Q: A phenylalanine on one of the target's strands sits amid the site, touched by both a strand and a helix of the binder. The target is the phosphatase-like domain of a beta-lactamase hydrolase-like protein from Betaproteobacteria, and the binder is a 69-residue minibinder.

Target sequence: MKINKINEEISVSEQINVDDLKIIKDAGFNTIICNRPDNESADQTPQEIIKSAAESVGLNYSFIPIFPGQFTQQAVDEFNEIFLEKENGPIFAYCRTGTRSCTLWALANRDKMSGNEIVEQAKGAGYDLSQLFL

Starting binder: QPVSIEDLSPEDRKRFKKIFENPASFPLFVAKIDENTYFLIVEGKLYKLTNPPKKLKKRLKKIIELLSQ

This is the structural model for those sequences.
Amino acid sequence: MKINKINEEISVSEQINVDDLKIIKDAGFNTIICNRPDNESADQTPQEIIKSAAESVGLNYSFIPIFPGQFTQQAVDEFNEIFLEKENGPIFAYCRTGTRSCTLWALANRDKMSGNEIVEQAKGAGYDLSQLFL
Amino acid sequence: QPVSIEDLSPEDRKRFKKIFENPASFPLFVAKIDENTYFLIVEGKLYKLTNPPKKLKKRLKKIIELLSQ
């Protein structure tokens, strides 16, 4: 599992498994956000299994599923609500490749950051959002 | 160029019913219907693009692939 850092407040990743939660906790994260709906692939660990494992090592957990191509304002609002409480950070968010998690972060910050700033931070994390935000 | 619901085929209308009823609930949406027909939501407005310019078509395909990840 690779931790793709966007900034000091959030990192994103591809699909994780139960064994990754202790690594994520030890890296200093306080909250997991799962952006991946269940049953996207046969070998996908169900989100309830990840939730239980996260809580067992002392991580907060939120499930904000993003179906491919279907970014909702509700998901943006739920995402922003987590960031309102400083104690929830730093945030670790994942989906299939991390791309939906990174895109959700970008949408949540669209009115707070320029398109160039968003694209630069996403690029540092390994994601190319230039077609969406430039 | 926003698209009116009345301009959509019955199949397209059924497929996108939830999205068409409340496009403001989707800050981001892009879908390919066929090789030359796309739907997108930008700033809460739904657009149907027919035979988009080659450069825009290439960009839309990249966005759809991106959002499927």
């Amino acid at each position: 599992m690779k931790i793709n850092k966007i900034n000091e407040e959030i990192s994103v990743s591809e699909q994780i498994n139960v064994d990754d939660l202790k690594i994520i906790k030890d890296a200093g994260f306080n909250t997991i956000i799962c952006n991946r709906p269940d049953n996207e692939s046969a070998d996908q660990t169900p989100q309830e299994i990840i939730k239980s494992a996260a809580e067992s090592v002392g991580l907060n957990y939120s499930f904000i599923p993003i179906f491919p191509g279907q970014f909702t304002q509700q998901a943006v609002d739920e995402f922003n609500e987590i960031f309102l409480e400083k104690e929830n950070g730093p945030i670790f968010a994942y989906c299939r490749t991390g791309t939906r998690s990174c895109t959700l972060w970008a949408l949540a910050n669209r009115d707070k950051m320029s398109g160039n700033e968003i694209v630069e931070q996403a690029k540092g994390a390994g994601y190319d959002l230039s077609q969406l935000f430039l | 160029q926003p698209v009116s619901i009345e301009d959509l085929s019955p199949e397209d209308r059924k497929r996108f019913k939830k999205i068409f009823e409340n496009p403001a609930s989707f800050p981001l949406f892009v879908a390919k219907i066929d090789e030359n027909t796309y739907f997108l939501i930008v700033e809460g407005k739904l657009y149907k693009l027919t035979n988009p310019p080659k450069k825009l078509k290439k960009r839309l395909k990249k966005i759809i692939e991106l959002l499927s990840q």

How do they fit together?

A: Every structure and outcome here is a model's prediction, unverified by measurement. That phenylalanine is the target's Phe71. The binder's first strand lies beside it, while its second helix and tail run from the target's Gln131 and Leu132 to Arg96 and Thr97. Each variant is compared with the template, the best design so far.

Q: Would phenylalanine in place of the binder's Leu67 disrupt binding?

A: Yes, predicted binding weakens. Leu67, in the second helix, rests against the target's Phe71 and makes a backbone hydrogen bond with Gly69. The ring touches both, plus Leu132, but that bond goes, as does the one from the binder's Gln69 to the target's Arg96. Extra bulk may nudge the helix end out of position.

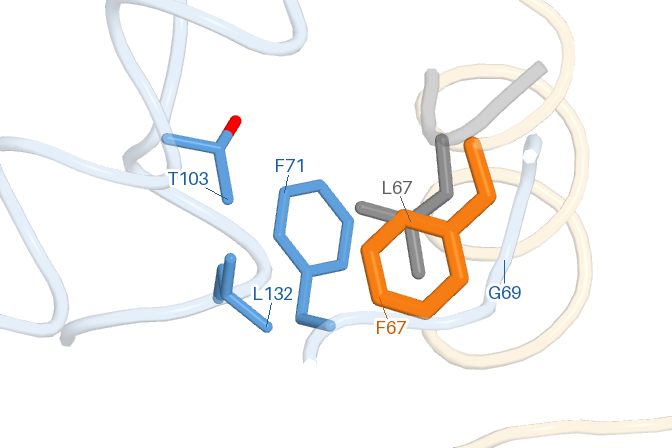
Phenylalanine in place of Leu67, with the old side chain gray, the new one orange, and the target's Gly69, Phe71, Thr103 and Leu132 blue. Each close-up shows one of several predicted models, with close polar atoms joined by dashes; the description keeps to bonds found in a majority of the models.

Q: Would tyrosine in place of the binder's Phe26 count as affinity-maturing?

A: No, predicted affinity stays flat. Either ring at this loop position lies against the target's Thr72, and the added hydroxyl finds no partner on the target. The template is unchanged.

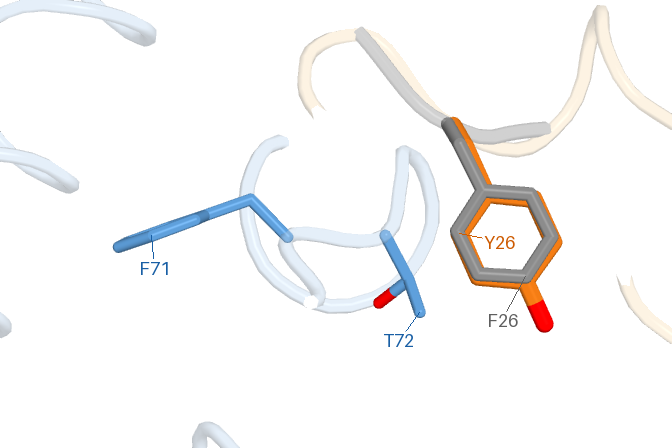
Tyrosine in place of Phe26, beside the target's Phe71 and Thr72.

Q: With valine in place of its Pro27, does the binder hold the target more tightly than the template does?

A: No, far less tightly, by prediction. Pro27, in the first strand, nestles against the target's Phe71, Thr72 and Gln73. The variant cannot be placed reliably on the target, so there are no new contacts to explain the loss.

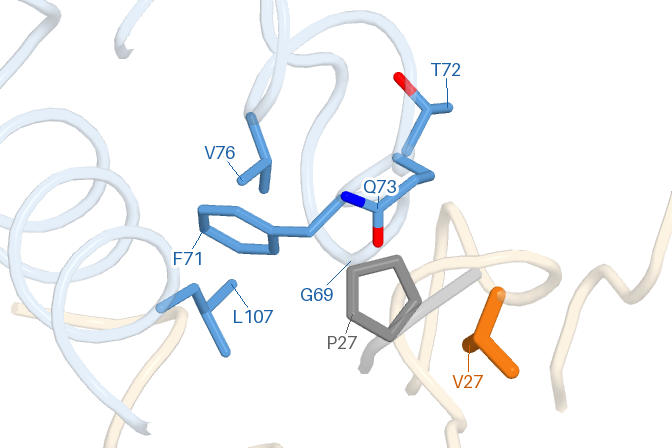
Valine in place of Pro27, overlaid on the template's pose near the target's Phe71, Thr72 and Gln73.

Q: What does tryptophan in place of the binder's Phe29 do to affinity?

A: It sharply lowers predicted affinity. Phe29, further along that strand, only grazes the target's Gly69. With tryptophan, no dependable binding arrangement emerges, perhaps because there is no room for a larger ring.

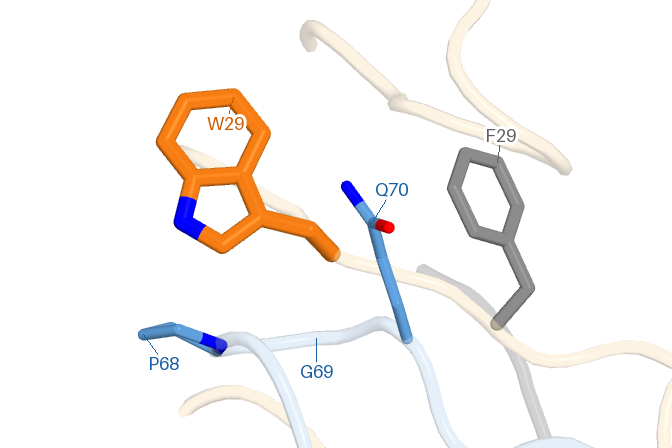
Tryptophan in place of Phe29, overlaid on the template's pose near the target's Pro68, Gly69 and Gln70.

Q: Is asparagine in place of the binder's Ile63 a gain-of-binding replacement?

A: No, it is predicted to lose binding. Ile63, in the second helix, leans on the target's Gln131 and Leu132, whereas asparagine keeps only Leu132. The binder's Leu28 also leaves Leu132, and new contacts near the tail do not compensate. A polar amide probably suits this greasy spot poorly.

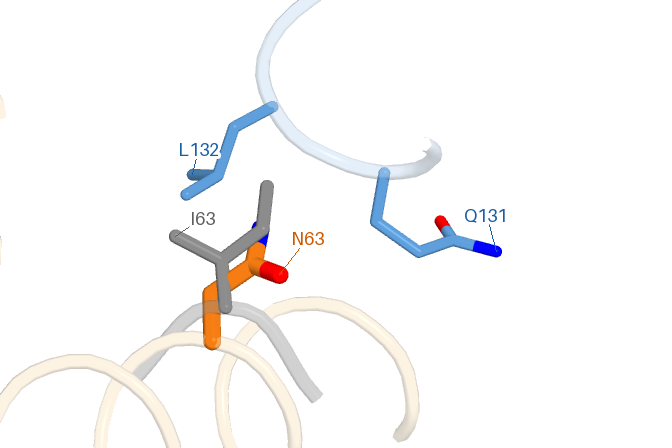
Asparagine in place of Ile63, facing the target's Gln131 and Leu132.

Q: Would arginine in place of that same Ile63 disrupt binding?

A: Yes, modelled binding suffers. Arginine still touches the target's Leu132 and adds a hydrogen bond to the backbone of Gln131, but the binder's Arg59 loses its own backbone bond and packing there. The newcomer seems to displace a neighbor while giving up isoleucine's compact hydrophobic fit.

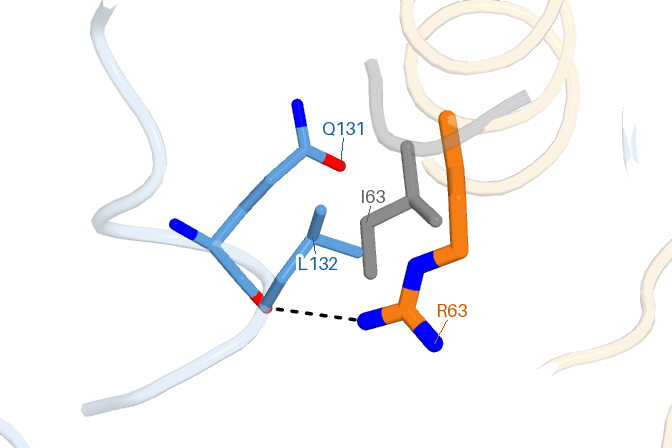
Arginine in place of Ile63, facing the target's Gln131 and Leu132.

Q: Would alanine in place of the binder's Phe29 mature affinity?

A: Yes, predicted affinity improves, and this variant becomes the template. Alanine itself only brushes the target's Gly69 and Gln70. However, the binder's Phe20 and Phe26 now settle against Gln70, and its Glu43 forms a salt bridge with the target's Arg110. Removing the ring plausibly lets the surfaces close up, consistent with tryptophan's poor showing.

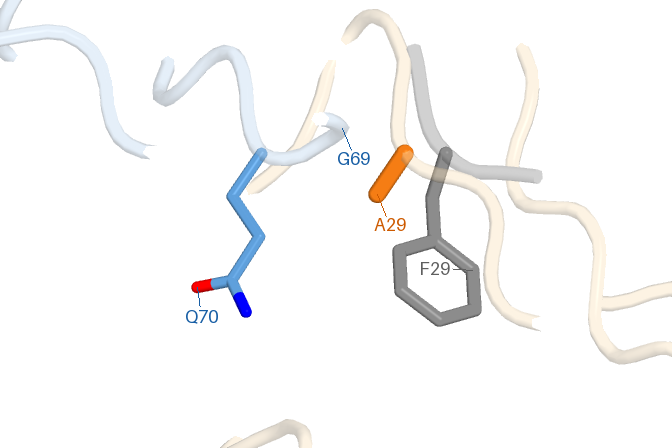
Alanine in place of Phe29, near the target's Gly69 and Gln70.

Q: Does the variant with threonine in place of the binder's Val42 bind more tightly than the new template?

A: No, it is expected to bind less tightly. Val42, in the second strand, has no lasting contact with the target, and threonine merely skims the target's Arg110. The contacts leave this unexplained, though a hydroxyl might unsettle the binder's own packing.

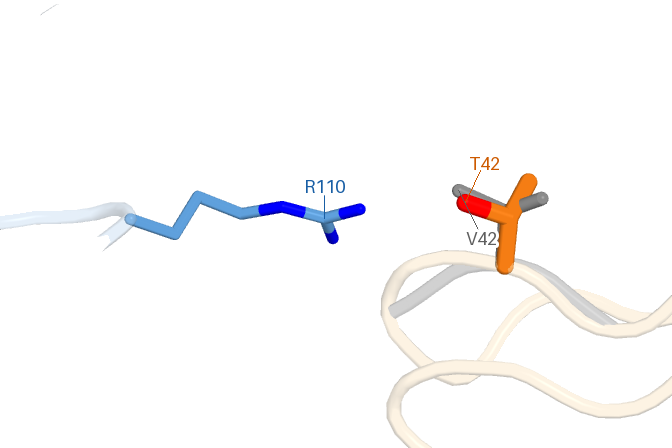
Threonine in place of Val42, near the target's Arg110.

Q: What does glycine in place of the binder's Ala29 do to affinity?

A: Nothing meaningful; predicted affinity holds steady, and alanine stays. Glycine keeps the faint touch on the target's Gly69 but not Gln70. The binder's Ile19 picks up Gln70, and its Phe26 reaches the target's Phe71. Once the ring is gone, further trimming apparently offers little.

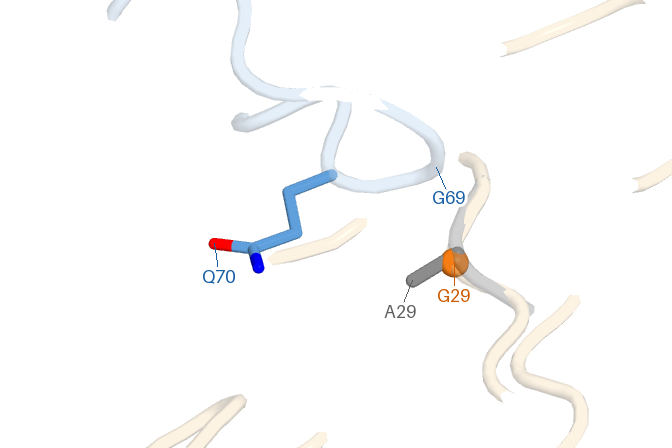
Glycine in place of Ala29, near the target's Gly69 and Gln70.

Q: Should phenylalanine in place of the binder's Pro27 be considered a gain of binding?

A: No, it is neutral in the model, so proline remains. Unlike proline, phenylalanine has a backbone NH, and it makes a backbone hydrogen bond with the target's Phe71. It keeps Gln73, leaves Thr72 and reaches Val76, Leu107 and Arg110. Why this brings no gain is unclear; accommodating the ring may carry a cost.

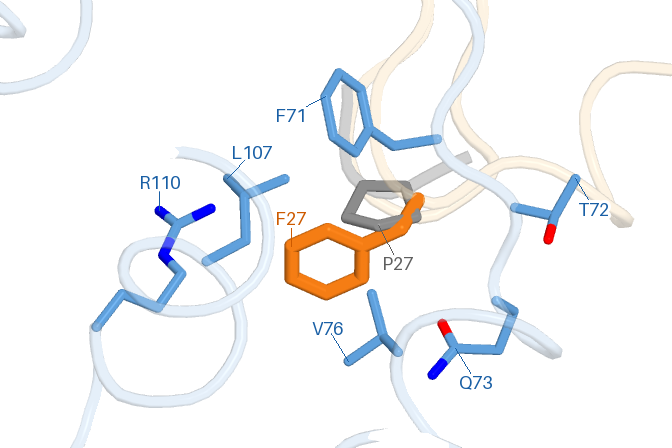
Phenylalanine in place of Pro27, among the target's Phe71, Gln73, Val76, Leu107 and Arg110.

Q: Would asparagine in place of the binder's Arg59 disrupt binding?

A: Yes, severely, according to the prediction. From the second helix, Arg59 lies along the target's Gln131 and hydrogen-bonds to both its backbone and its side chain. The variant finds no convincing position on the target. Asparagine is probably too short to make those bonds.

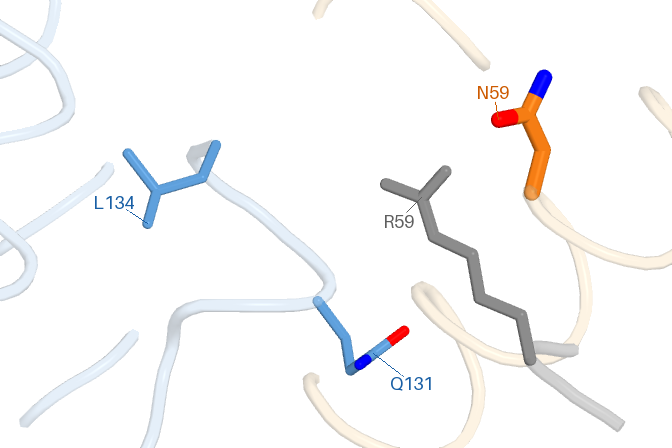
Asparagine in place of Arg59, overlaid on the template's pose near the target's Gln131 and Leu134.

Q: Would histidine in place of Arg59 be an affinity-maturing change?

A: No, it greatly erodes predicted affinity, and the complex is again too uncertain to describe. Histidine can donate hydrogen bonds, but it is shorter than arginine and mostly uncharged. Both replacements suggest that reach, and perhaps positive charge, matter beside the target's Gln131.

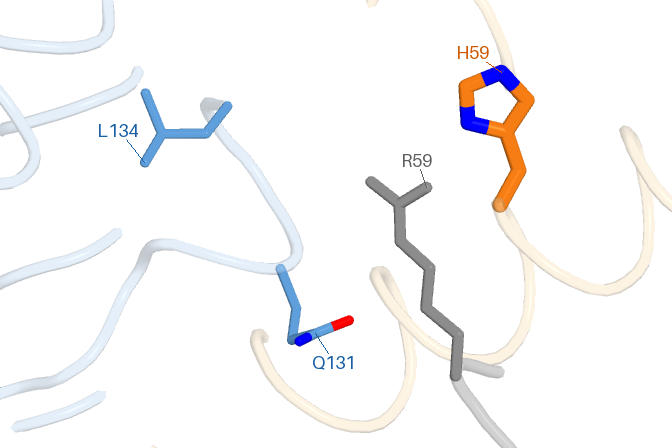
Histidine in place of Arg59, overlaid on the template's pose near the target's Gln131 and Leu134.

Q: With threonine in place of its terminal Gln69, does the binder hold on more tightly?

A: No, less tightly in the model. Threonine preserves the backbone bonds to the target's Thr97 and adds hydrogen bonds to Thr97 and Thr99. But it loses glutamine's bond to Arg96 and packing on Thr99, and the binder's Glu43 parts from the target's Arg110. The longer side chain seems to span this loop better.

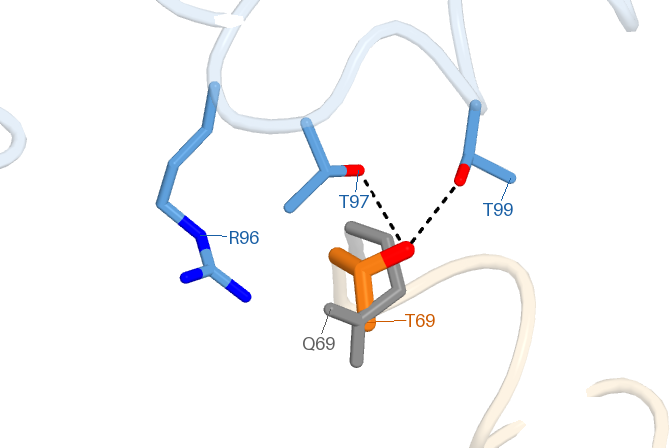
Threonine in place of Gln69, beside the target's Arg96, Thr97 and Thr99.

Q: What does valine in place of the binder's Pro27 do to affinity, now that the template carries Ala29?

A: It raises predicted affinity, and the variant becomes the template. Valine makes the backbone hydrogen bond with the target's Phe71 that proline lacks, and touches Gln73, Val76, Leu107 and Arg110. Phenylalanine does much the same without gain, so valine's compact, strand-favoring shape may be the difference.

The same replacement fares very badly alongside Phe29, so its effect depends on position 29. Perhaps the strand can only settle this way once that ring is gone.

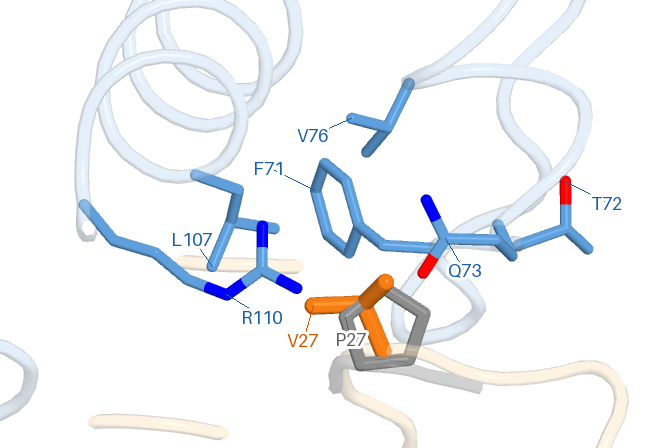
Valine in place of Pro27, among the target's Phe71, Gln73, Val76, Leu107 and Arg110.

Q: Is glutamate in place of the binder's Lys17 a gain-of-binding replacement?

A: Yes, it is predicted to gain binding, and it joins the template. Neither side chain at this first-helix position stays in touch with the target, so the contacts offer no explanation. Reversing the charge might ease repulsion within a lysine- and arginine-rich stretch of the binder.

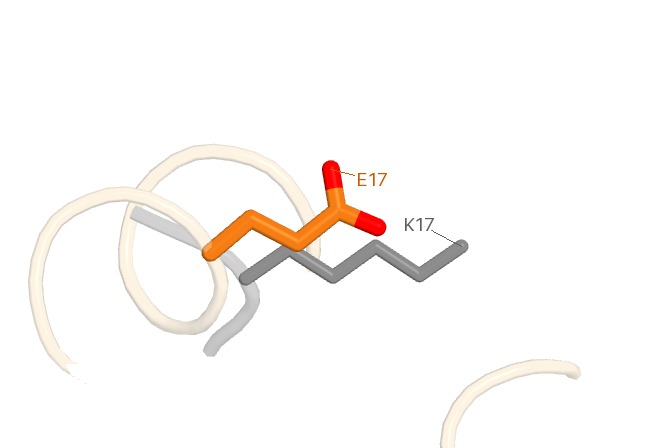
Glutamate in place of Lys17, with no target residue close enough to be drawn.

Q: Would tyrosine in place of the binder's Leu67 disrupt binding?

A: Yes, predicted binding falls steeply. Like leucine, tyrosine presses against the target's Gly69, Phe71 and Thr103. Yet, as with phenylalanine, the backbone bond to Gly69 disappears, along with the bond from the binder's Gln69 to the target's Arg96. That shared pattern suggests these rings are too bulky here.

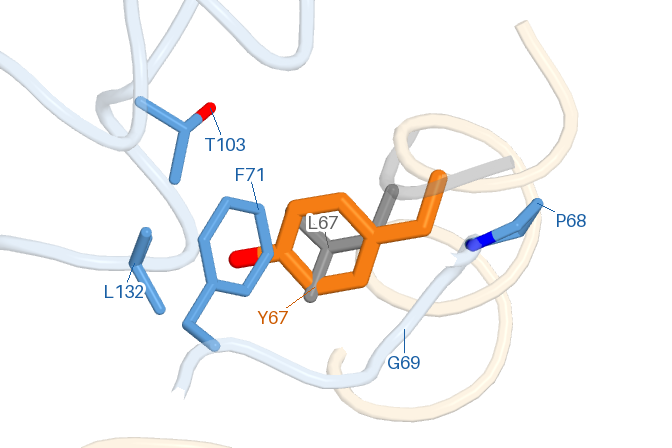
Tyrosine in place of Leu67, near the target's Gly69, Phe71, Thr103 and Leu132.

Q: Which design comes out best overall?

A: The one carrying Glu17, Val27 and Ala29. It is predicted to bind far better than the starting design, with a confidently modelled interface.

Final binder: QPVSIEDLSPEDRKRFEKIFENPASFVLAVAKIDENTYFLIVEGKLYKLTNPPKKLKKRLKKIIELLSQ

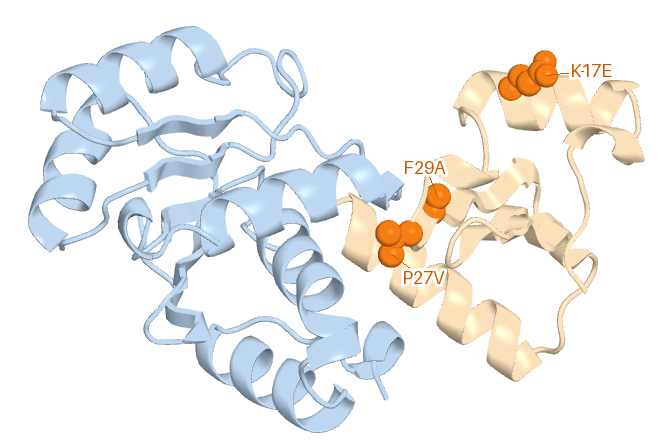
The final complex, with the target pale blue, the binder pale orange and the side chains that differ from the start as orange spheres.

Q: What does this target want from a binder?

A: The predictions favor a strand that pairs with the target's backbone from Gly69 to Gln73, through the binder's Ser25, Val27, Leu28 and Val30. They prefer a tiny side chain at binder position 29 and, given that, valine at 27. Position 26 accepts phenylalanine or tyrosine.

Along the helix, they favor aliphatic side chains: Ile63 against the target's Leu132, and Leu67 against its Phe71. Long polar residues secure the ends, with the binder's Arg59 bonding to the target's Gln131 and Leu134, and its Gln69 reaching Arg96. The binder's Glu43 adds a salt bridge to the target's Arg110, and Glu17 and Val42 are preferred for less evident reasons.

They disfavor aromatic rings at binder positions 29 and 67, polar or charged residues at 63, and shorter side chains at 59 and 69. A new contact is a doubtful bargain when it costs the hydrogen bonds already holding the helix and tail.